A nanobody against a putative quinol monooxygenase

The nanobody covers a surface where a stretch of β-strand runs beside a helical face of its target, a putative quinol monooxygenase from Alphaproteobacteria. The structures and outcomes that follow are all computer predictions, and no binding has been measured.

Target sequence: MVSLMAIIRCKPGSVETVLGALLAVGDYVKAHEAGTLDYVVIRSTDDPSILITQERFADAAAMTAHNDGDGSKAFFSATIGLLGEVTVHVGDVVNAVSAKR

Starting nanobody: QVQLVESGGGLVQAGDSLRLSCAASGRTISTNTFAWFRQAPGKEREFVAAINGLVGITYYADSVRGRFTISKDNAKNTVNLRMNSLKSEDTAIYYCAATNKWSDDGVYDPSHYQYWGQGTQVTVSS

Here is the predicted structure of the unmutated complex.
């Protein structure tokens, strides 16, 4: 199981447009990507220009299919010129714990 | 840790073509930004070309636009530079570089890149 975190700094005035494009990726994932196990979109509370995605994939092939797929292509097409710096971290899940009460 | 290994350099004549290859470790090809830089003797390292690993957006120095093509191959974990119509001023050591960051403004700056290969020599004779 592979995890990807993207930290997206949006250019001034573009955060809402980029957020909408990320939510559209989520809709595409729900409809078409069985190998994308989690897709979480996060708005930073400390810096409103920062959006974060937390993504989990069944394996590396599923991650590549997502990154090369039509949902991701549509995102980057819709956000040309709107993104500042994007930092990407990819890793394997070492441990995951959920506390249910 | 990302490791980068260049290959494909050599001695060619002006007007010839060469293909450089950069082999990358792990899953870096599909998510990292990759670039080629070059350095002639006594000169600063200069930007040649870059490719964003996520979407495949490409960037070129004006001096190579139309002659060089950067591409990636996810199946082979390689980033390639096809160099056509080579000139003597293309003579340099060519370095592959990678970063997990992407910005349109930062791709040209060597300090943007976290990982570097050892370099491969390209020599173009007249």
């Amino acid at each position: 199981m592979v995890s990807l975190m993207a930290i997206i700094r949006c250019k001034p005035g573009s955060v809402e447009t980029v957020l909408g494009a990320l939510l559209a990726v989520g809709d595409y994932v729900k409809a078409h990507e069985a190998g994308t196990l989690d897709y979480v979109v996060i708005r930073s509370t400390d810096d409103p220009s920062i959006l974060i995605t937390q993504e989990r994939f069944a394996d590396a092939a599923a991650m590549t299919a997502h990154n090369d797929g039509d949902g991701s292509k549509a995102f980057f097409s819709a956000t040309i010129g709107l993104l500042g710096e994007v930092t990407v971290h990819v890793g394997d899940v070492v441990n995951a714990v959920s506390a249910k009460r | 840790q990302v490791q980068l290994v260049e290959s494909g350099g050599g001695l060619v004549q002006a007007g010839d073509s060469l293909r450089l290859s950069c082999a990358a470790s792990g899953r870096t090809i599909s998510t990292n930004t990759f670039a080629w830089f070059r350095q002639a003797p006594g000169k600063e390292r200069e930007f040649v070309a870059a490719i964003n690993g996520l979407v495949g957006i490409t960037y070129y120095a004006d001096s190579v636009r139309g002659r060089f093509t950067i591409s990636k191959d996810n199946a082979k974990n390689t980033v390639n530079l096809r160099m056509n119509s080579l000139k003597s001023e293309d003579t340099a050591i060519y370095y592959c570089a990678a970063t997990n960051k992407w910005s349109d403004d930062g791709v040209y700056d060597p300090s943007h890149y976290q990982y570097w290969g050892q370099g491969t020599q390209v020599t173009v004779s007249s």

Numbering is sequential along each chain, with no antibody scheme applied. Initially, the binder's CDR3 pairs with the target strand, Asn100 bonding to the backbone of Val88 and Trp102 to that of Val86. Its Trp102, Leu54 and Val55 gather around the target's helical Phe76, while its Arg27 forms a salt bridge with target Asp92. All mutations are in the binder, and each mutant is made from and compared with the parent, the leading design at that point.

1. The mutant p.Thr31Val, p.Leu54Phe, p.Asn100Thr, p.Lys101Arg is predicted to be strongly deleterious, and it cannot be placed reliably on the target. In the parent, the side chain of Asn100 hydrogen-bonds to the backbone of target Val88. A shorter, branched threonine may not reproduce that bond, though any of the mutations could be responsible.

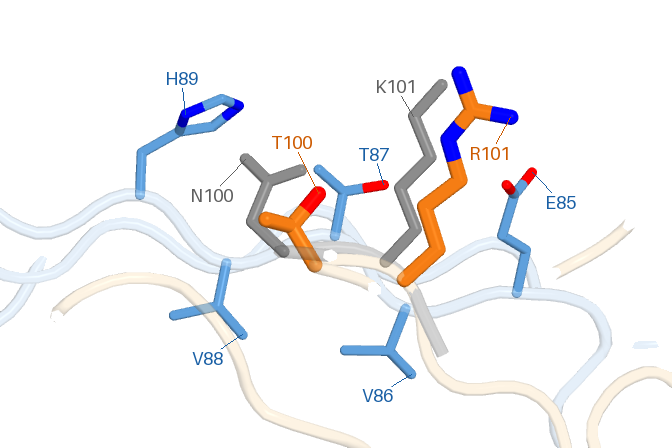
The p.Asn100Thr and p.Lys101Arg sites beside target Glu85 to His89, with old side chains gray, new ones orange and target residues blue. In every panel, a dashed line is a polar contact in that particular model; a bond that most other predictions lack is treated as absent in the text.

2. Combining p.Arg27Tyr, p.Leu54Asp, p.Lys101Arg and p.Ser103Thr is computed to be highly unfavorable. No dependable binding mode emerges. Tyrosine lacks the charge that pairs with target Asp92, and aspartate brings a carboxylate to where Leu54 in CDR2 lay against target Asn67 and Phe76, plausibly a costly place to bury one.

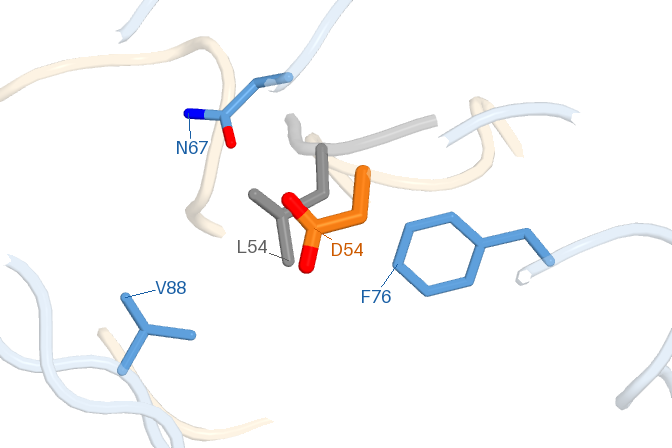
The p.Leu54Asp site with target Asn67, Phe76 and Val88.

3. Together, p.Ser30Asp, p.Leu54Tyr, p.Val55Ile and p.Trp102Gln are predicted to impair binding. Asp30 gains a hydrogen bond to target Thr64, Tyr54 trades target Asn67 for Ala6, Val86 and Val88, and Ile55 stays on target Phe76. Gln102 keeps the backbone bond to target Val86 but loses the indole's packing against Phe76, Leu83 and Val86, which the gains may not repay.

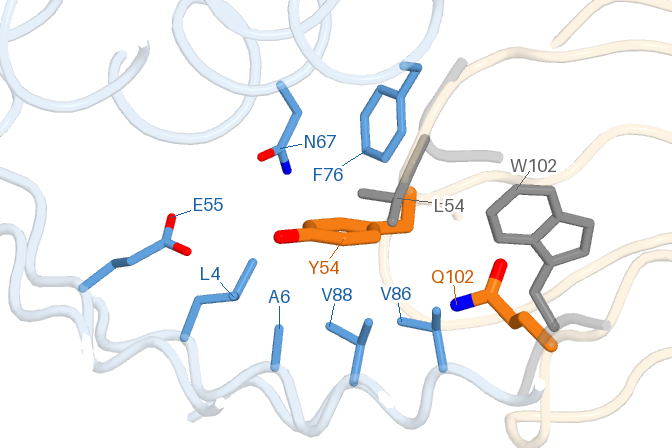
The p.Leu54Tyr and p.Trp102Gln sites with target Ala6, Asn67, Phe76, Val86 and Val88.

4. With p.Arg27His, p.Thr31Ile, p.Val55Ile and p.Ser103Gly, the computed effect is unfavorable. The mutant's position on the target is uncertain. Thr31 in CDR1 nestled among target Met63, Val88 and Val90, and although isoleucine suits such nonpolar company, it may need more room than there is.

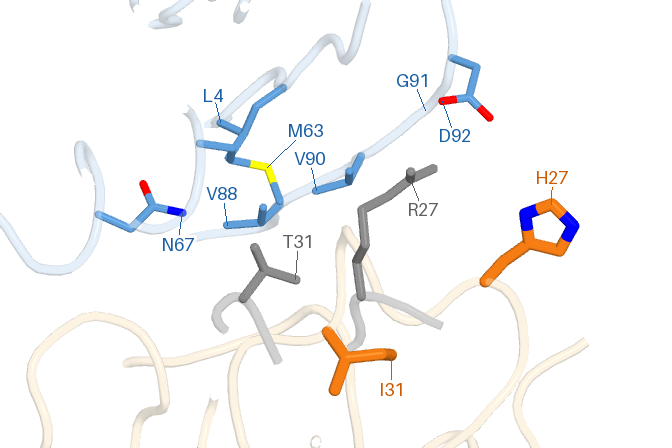
The p.Thr31Ile and p.Arg27His sites, laid onto the parent's pose, with target Met63, Val88, Val90 and Asp92.

5. The set p.Ser30Gln, p.Leu54Tyr, p.Val55Ile, p.Ser103Leu is predicted to impair binding severely. It yields no trustworthy complex, although the same CDR2 pair stayed docked in mutant 3. The differences lie at 30, 102 and 103, where leucine now replaces a serine that rested against the acidic target Glu85.

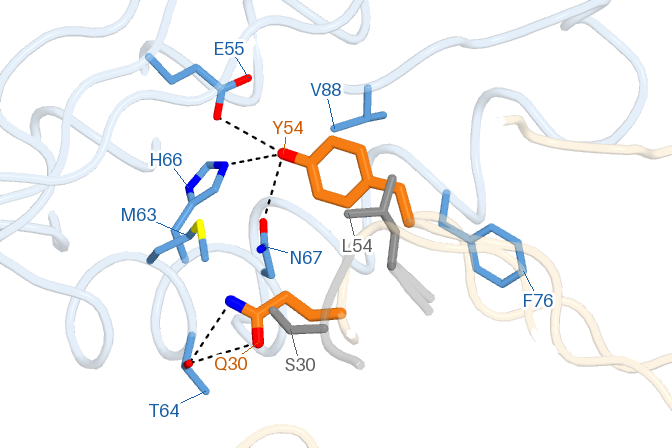
The p.Leu54Tyr and p.Ser30Gln sites with target Met63, Thr64, Asn67 and Phe76.

6. For p.Ser30Asn, p.Leu54Gln, p.Val55Ile and p.Trp102Tyr, the prediction is strongly deleterious. The binding mode is unresolved. Both Leu54 and Trp102 give way to more polar residues, which could weaken the hydrophobic cover over target Phe76 from both sides.

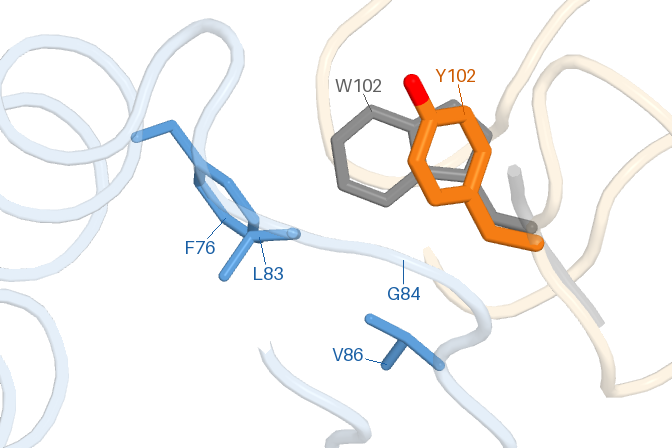
The p.Trp102Tyr site with target Phe76, Leu83, Gly84 and Val86.

7. Introducing p.Thr31Tyr, p.Leu54Glu, p.Val55Ile and p.Asn100Gly is computed to be very unfavorable. Without a credible complex, the causes are conjecture: a large ring enters the space beside target Val88 and Val90, a charge arrives near target Phe76, and the amide of Asn100 disappears.

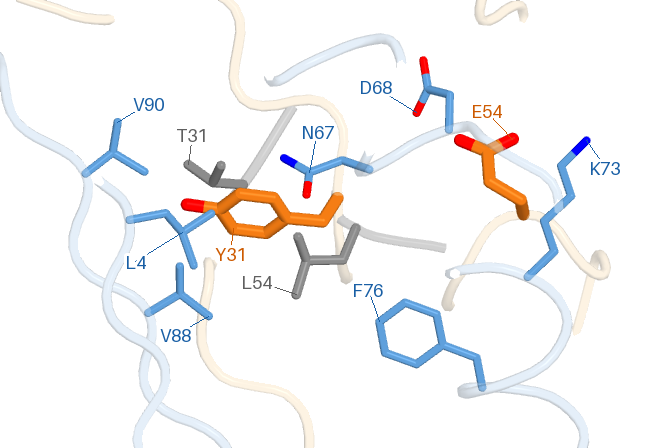
The p.Thr31Tyr and p.Leu54Glu sites with target Asn67, Phe76, Val88 and Val90.

8. The mutations p.Ser30Asn, p.Asn100Gly, p.Lys101Phe and p.Ser103Gly are predicted to impair binding greatly. No reliable docking is found. Glycines could loosen the CDR3 segment that pairs with the target strand, and phenylalanine is a poorer chemical partner than lysine for target Glu85 and Thr87.

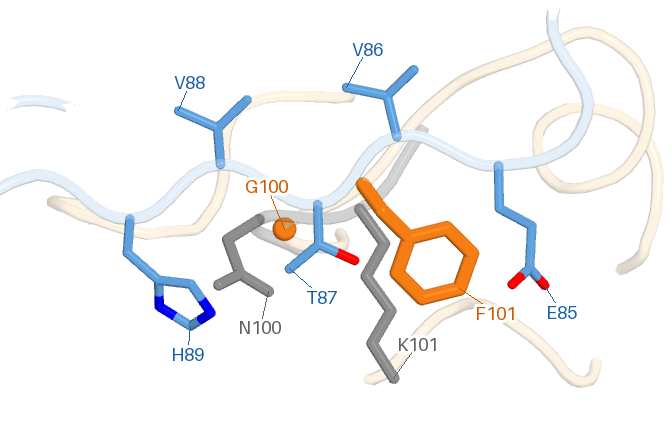
The p.Lys101Phe and p.Asn100Gly sites along target Glu85 to His89.

9. The pair p.Arg27Ile and p.Ser30Gly is predicted to be neutral, and the parent is retained. Ile27 gives up both the salt bridge to target Asp92 and the contact with Val90, while Gly30, like the serine, only grazes the target helix. The salt bridge therefore seems dispensable in this background.

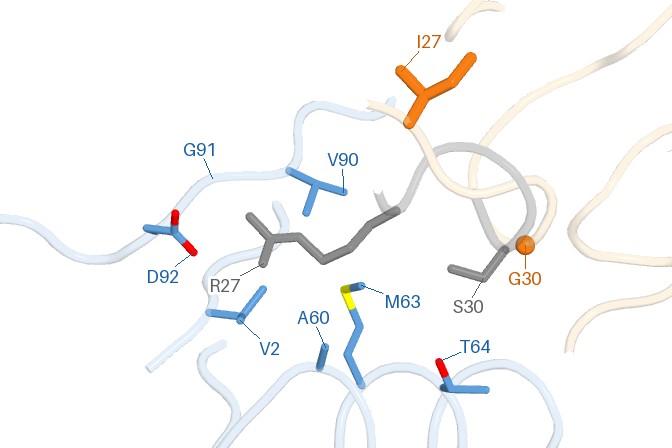
The p.Arg27Ile and p.Ser30Gly sites with target Met63, Thr64, Val90 and Asp92.

10. The pair p.Val55Gly and p.Gly106Lys is predicted to be beneficial, and this mutant becomes the parent. Position 55 exchanges its packing against target Phe76 for a main-chain hydrogen bond with target Asn67, perhaps because glycine lets CDR2 approach the helix closely. Lys106, at a previously idle CDR3 position, forms a salt bridge with target Glu85. The binder's Ser30 also settles against target Thr64 and gains a backbone hydrogen bond with Asn67. Either mutation, or both, could account for the gain.

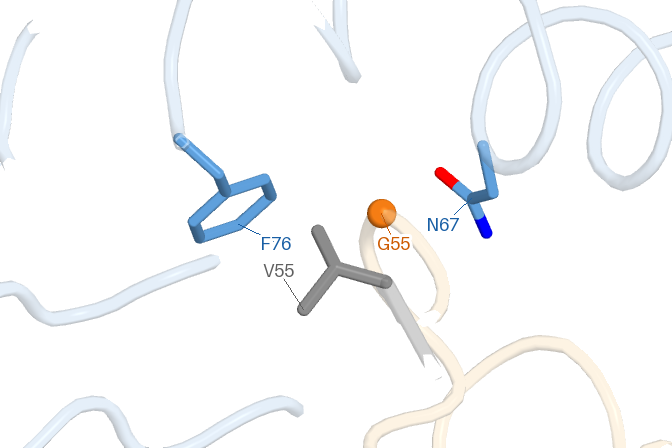
The p.Val55Gly site with target Asn67 and Phe76.

11. Adding p.Thr31Ser, p.Leu54Ile, p.Asp109Glu and p.His112Phe is computed to be favorable, and all are carried forward. Ile54 keeps target Asn67 and Phe76 and now reaches Val88, while the smaller Ser31 only brushes that area, so the two may share the space better. Glu109 makes no lasting contact, and Phe112 merely skirts target Glu85, as the histidine did. The binder's Ser103 and Asp104 gain hydrogen bonds to the backbone of target Gly84 and Gly81, respectively.

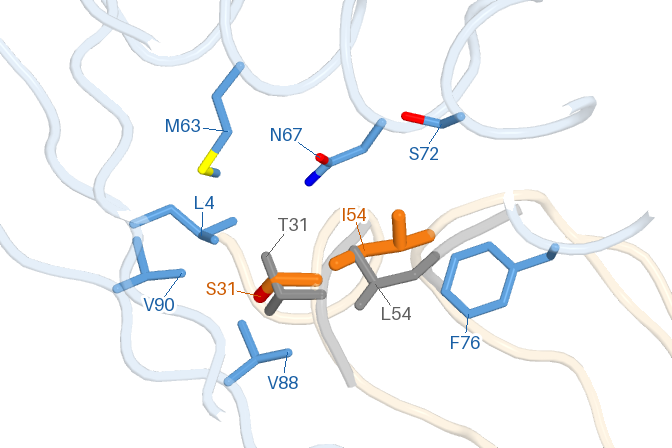
The p.Leu54Ile and p.Thr31Ser sites with target Met63, Asn67, Phe76, Val88 and Val90.

12. The combination p.Phe34Met, p.Asn52Ser, p.Val107Pro, p.Ser111Asp is predicted to be deleterious. Of the replaced residues only Asn52 touched the target, lightly, at Phe76. Yet the salt bridges from binder Arg27 and framework Lys72 to target Asp92 and Asp68 vanish, as does the backbone bond between Ser30 and target Asn67. An indirect change in how the loops are supported is a possible explanation.

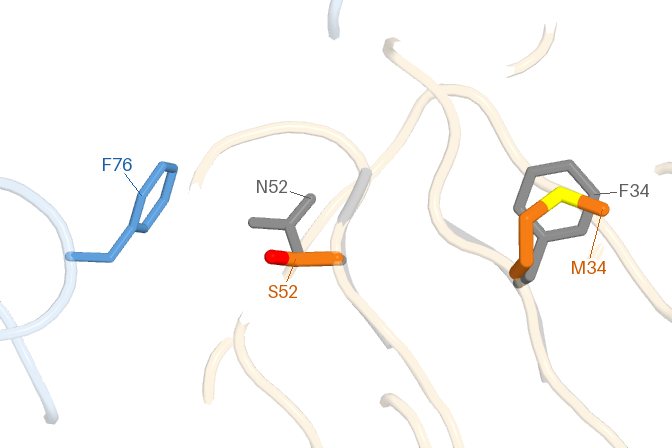
The p.Asn52Ser and p.Phe34Met sites with target Phe76.

13. Making p.Gly55Met, p.Ile57Tyr, p.Asp105Glu and p.Phe112Lys is predicted to impair binding sharply. Met55 lies against target Phe76 but loses the main-chain bond to Asn67, a residue Ile54 also leaves. Tyr57 swaps packing against Phe76 for a bond to its backbone. Glu105 preserves a salt bridge to target Lys11 and Lys112 adds one to target Glu85, but these apparently cannot offset the changes in CDR2 and the loss of the bonds from Ser103 and Asp104.

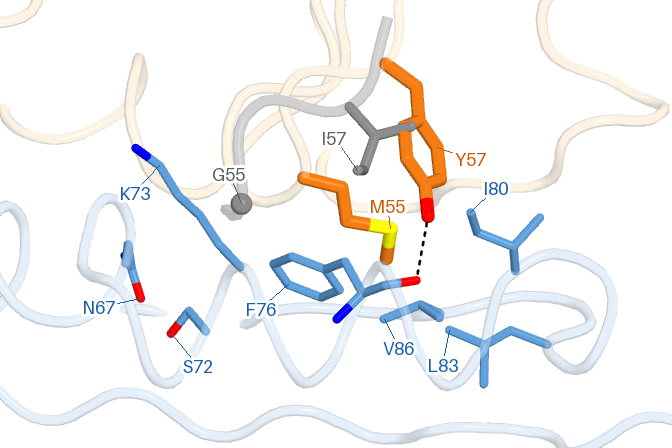
The p.Gly55Met and p.Ile57Tyr sites with target Asn67, Lys73 and Phe76.

14. The mutant p.Ile29Val, p.Ile57Val, p.Asp104Leu, p.Gln114Asp is predicted to improve binding and takes over as parent. Val57 still rests on target Phe76, and positions 29 and 114 remain out of contact. Leu104 forfeits the bond to target Gly81, and Ser103 loses its own to target Gly84. The contacts do not explain the gain, but they suggest that those bonds are not essential.

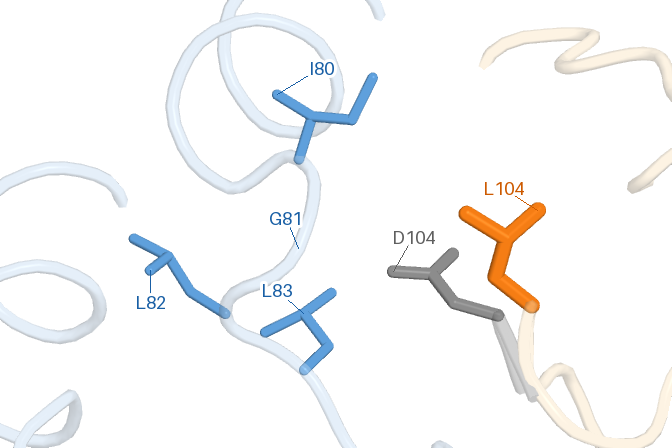
The p.Asp104Leu site beside target Ile80, Gly81, Leu82 and Leu83.

15. For p.Ser31Asn, p.Gly53Thr, p.Trp102Phe and p.Phe112Asn, the computed result is highly unfavorable. Phe102 holds target Phe76 and Val86, backbone bond included, but no longer reaches Leu83, presumably because its ring is smaller. Asn31 and Asn112 make no lasting contact, and Thr53 stays marginal, like the glycine. CDR1 also shifts, with Ser30 leaving target Thr64 and Asn67 for Val90.

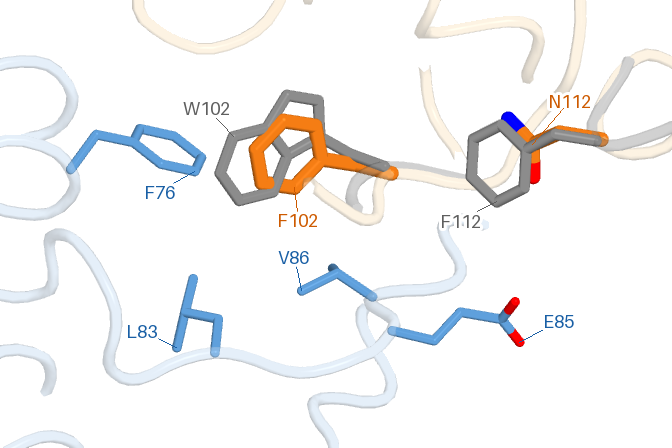
The p.Trp102Phe and p.Phe112Asn sites with target Phe76, Leu83, Glu85 and Val86.

16. Jointly, p.Arg27Lys, p.Ser30Ile, p.Ser31Arg and p.Asn100Leu are predicted to be severely deleterious. The complex cannot be modelled with any assurance. Lysine conserves the charge facing target Asp92, but CDR1 gains bulk where serines lay near target Thr64 and Asn67, and leucine has no amide to offer the backbone of target Val88.

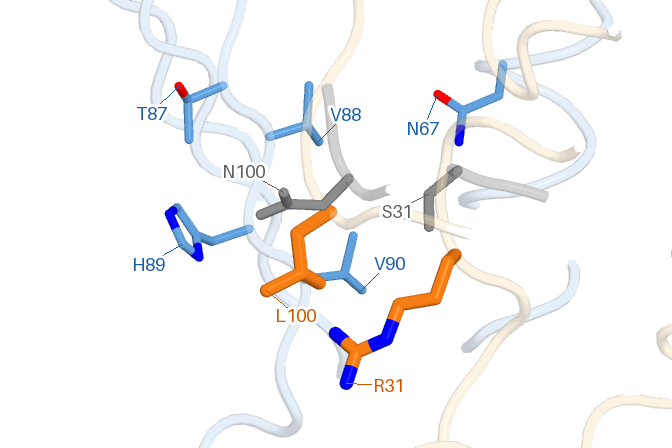
The p.Asn100Leu and p.Ser31Arg sites with target Asn67, Val88 and Val90.

17. The set p.Arg27Asn, p.Ser31Pro, p.Asn100Leu, p.Trp102Tyr is computed to be strongly unfavorable. Again the docking is indeterminate. Proline may distort CDR1, and both CDR3 residues that paired with target Val86 and Val88 are altered, so no single cause can be picked out.

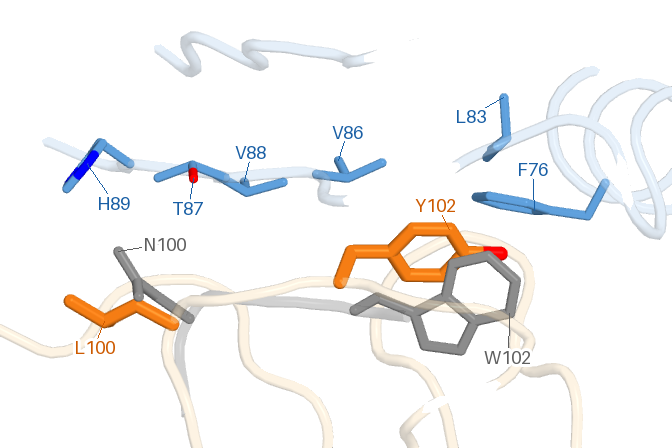
The p.Trp102Tyr and p.Asn100Leu sites with target Phe76, Leu83, Val86 and Val88.

18. With p.Arg27Pro, p.Ser31Gly, p.Ser103Gly and p.Phe112Met, binding is predicted to be greatly impaired. Pro27 drops the salt bridge to target Asp92, while the other new residues remain as peripheral as the old. Further off, Val57 leaves target Phe76 and Asp105 parts from target Lys11. Since mutant 9 tolerated losing the Asp92 bridge, altered loop conformations seem the likelier cause.

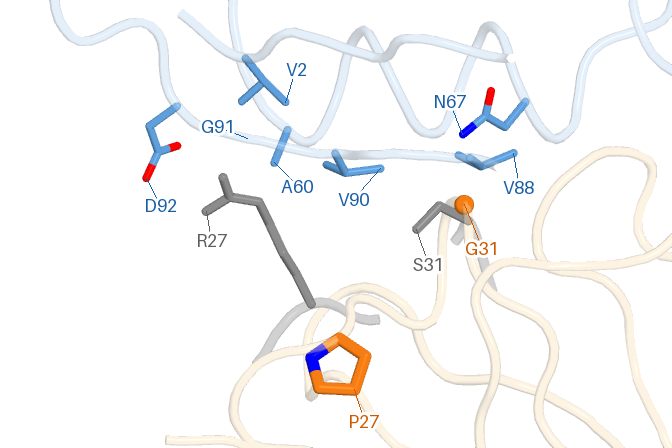
The p.Ser31Gly and p.Arg27Pro sites with target Asn67, Val88, Val90 and Asp92.

19. The pair p.Asn100Phe and p.Trp102Tyr is predicted to be strongly deleterious. Both keep their main-chain bonds to the target strand. However, Phe100 lacks the side-chain bond to target Val88, Tyr102 misses target Leu83, and the intervening Lys101 loses target Glu85. Backbone pairing alone appears insufficient, though the two mutations cannot be judged separately.

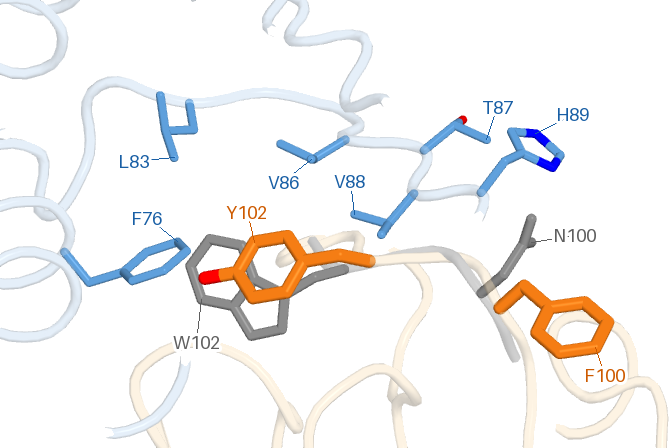
The p.Trp102Tyr and p.Asn100Phe sites with target Phe76, Leu83, Val86 and Val88.

The best design overall is mutant 14, which also carries the mutations of mutants 10 and 11. Its interface is modelled with confidence, and its predicted binding is far better than that of the starting nanobody.

Final nanobody: QVQLVESGGGLVQAGDSLRLSCAASGRTVSSNTFAWFRQAPGKEREFVAAINGIGGVTYYADSVRGRFTISKDNAKNTVNLRMNSLKSEDTAIYYCAATNKWSLDKVYEPSFYDYWGQGTQVTVSS

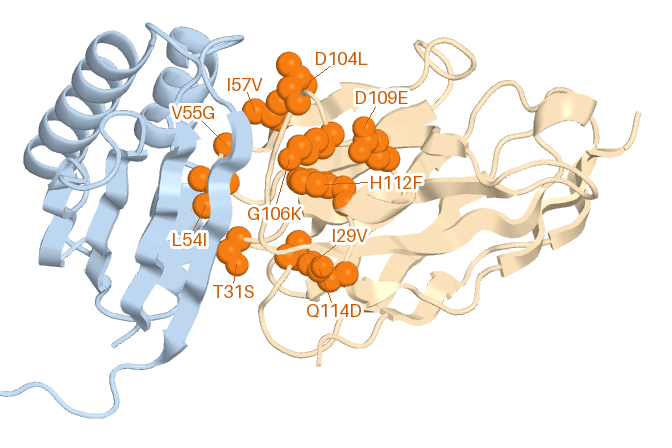
The final complex, with the target pale blue, the binder pale orange and side chains that differ from the start as orange spheres.

Against this target, the predictions favor a CDR3 that pairs with the strand at Val86 and Val88. Binder Asn100 adds an amide for the strand's backbone, and Trp102 supplies a ring large enough to span target Phe76, Leu83 and Val86. Every mutant that replaced either fared worse, although always with other mutations present.

On the helical side, the predictions favor aliphatic residues at binder 54 and 57 against target Phe76, glycine at 55 for backbone bonding to target Asn67, and small residues at 30 and 31. Around the rim they favor complementary charges, with binder Lys101 and Lys106 at target Glu85, Asp105 at Lys11, Lys72 at Asp68 and, less critically, Arg27 at Asp92. They argue against bulk at 31 or 55, aromatic or polar residues at 54, proline in CDR1, and trading the side chains at 100 and 102 for extra contacts elsewhere.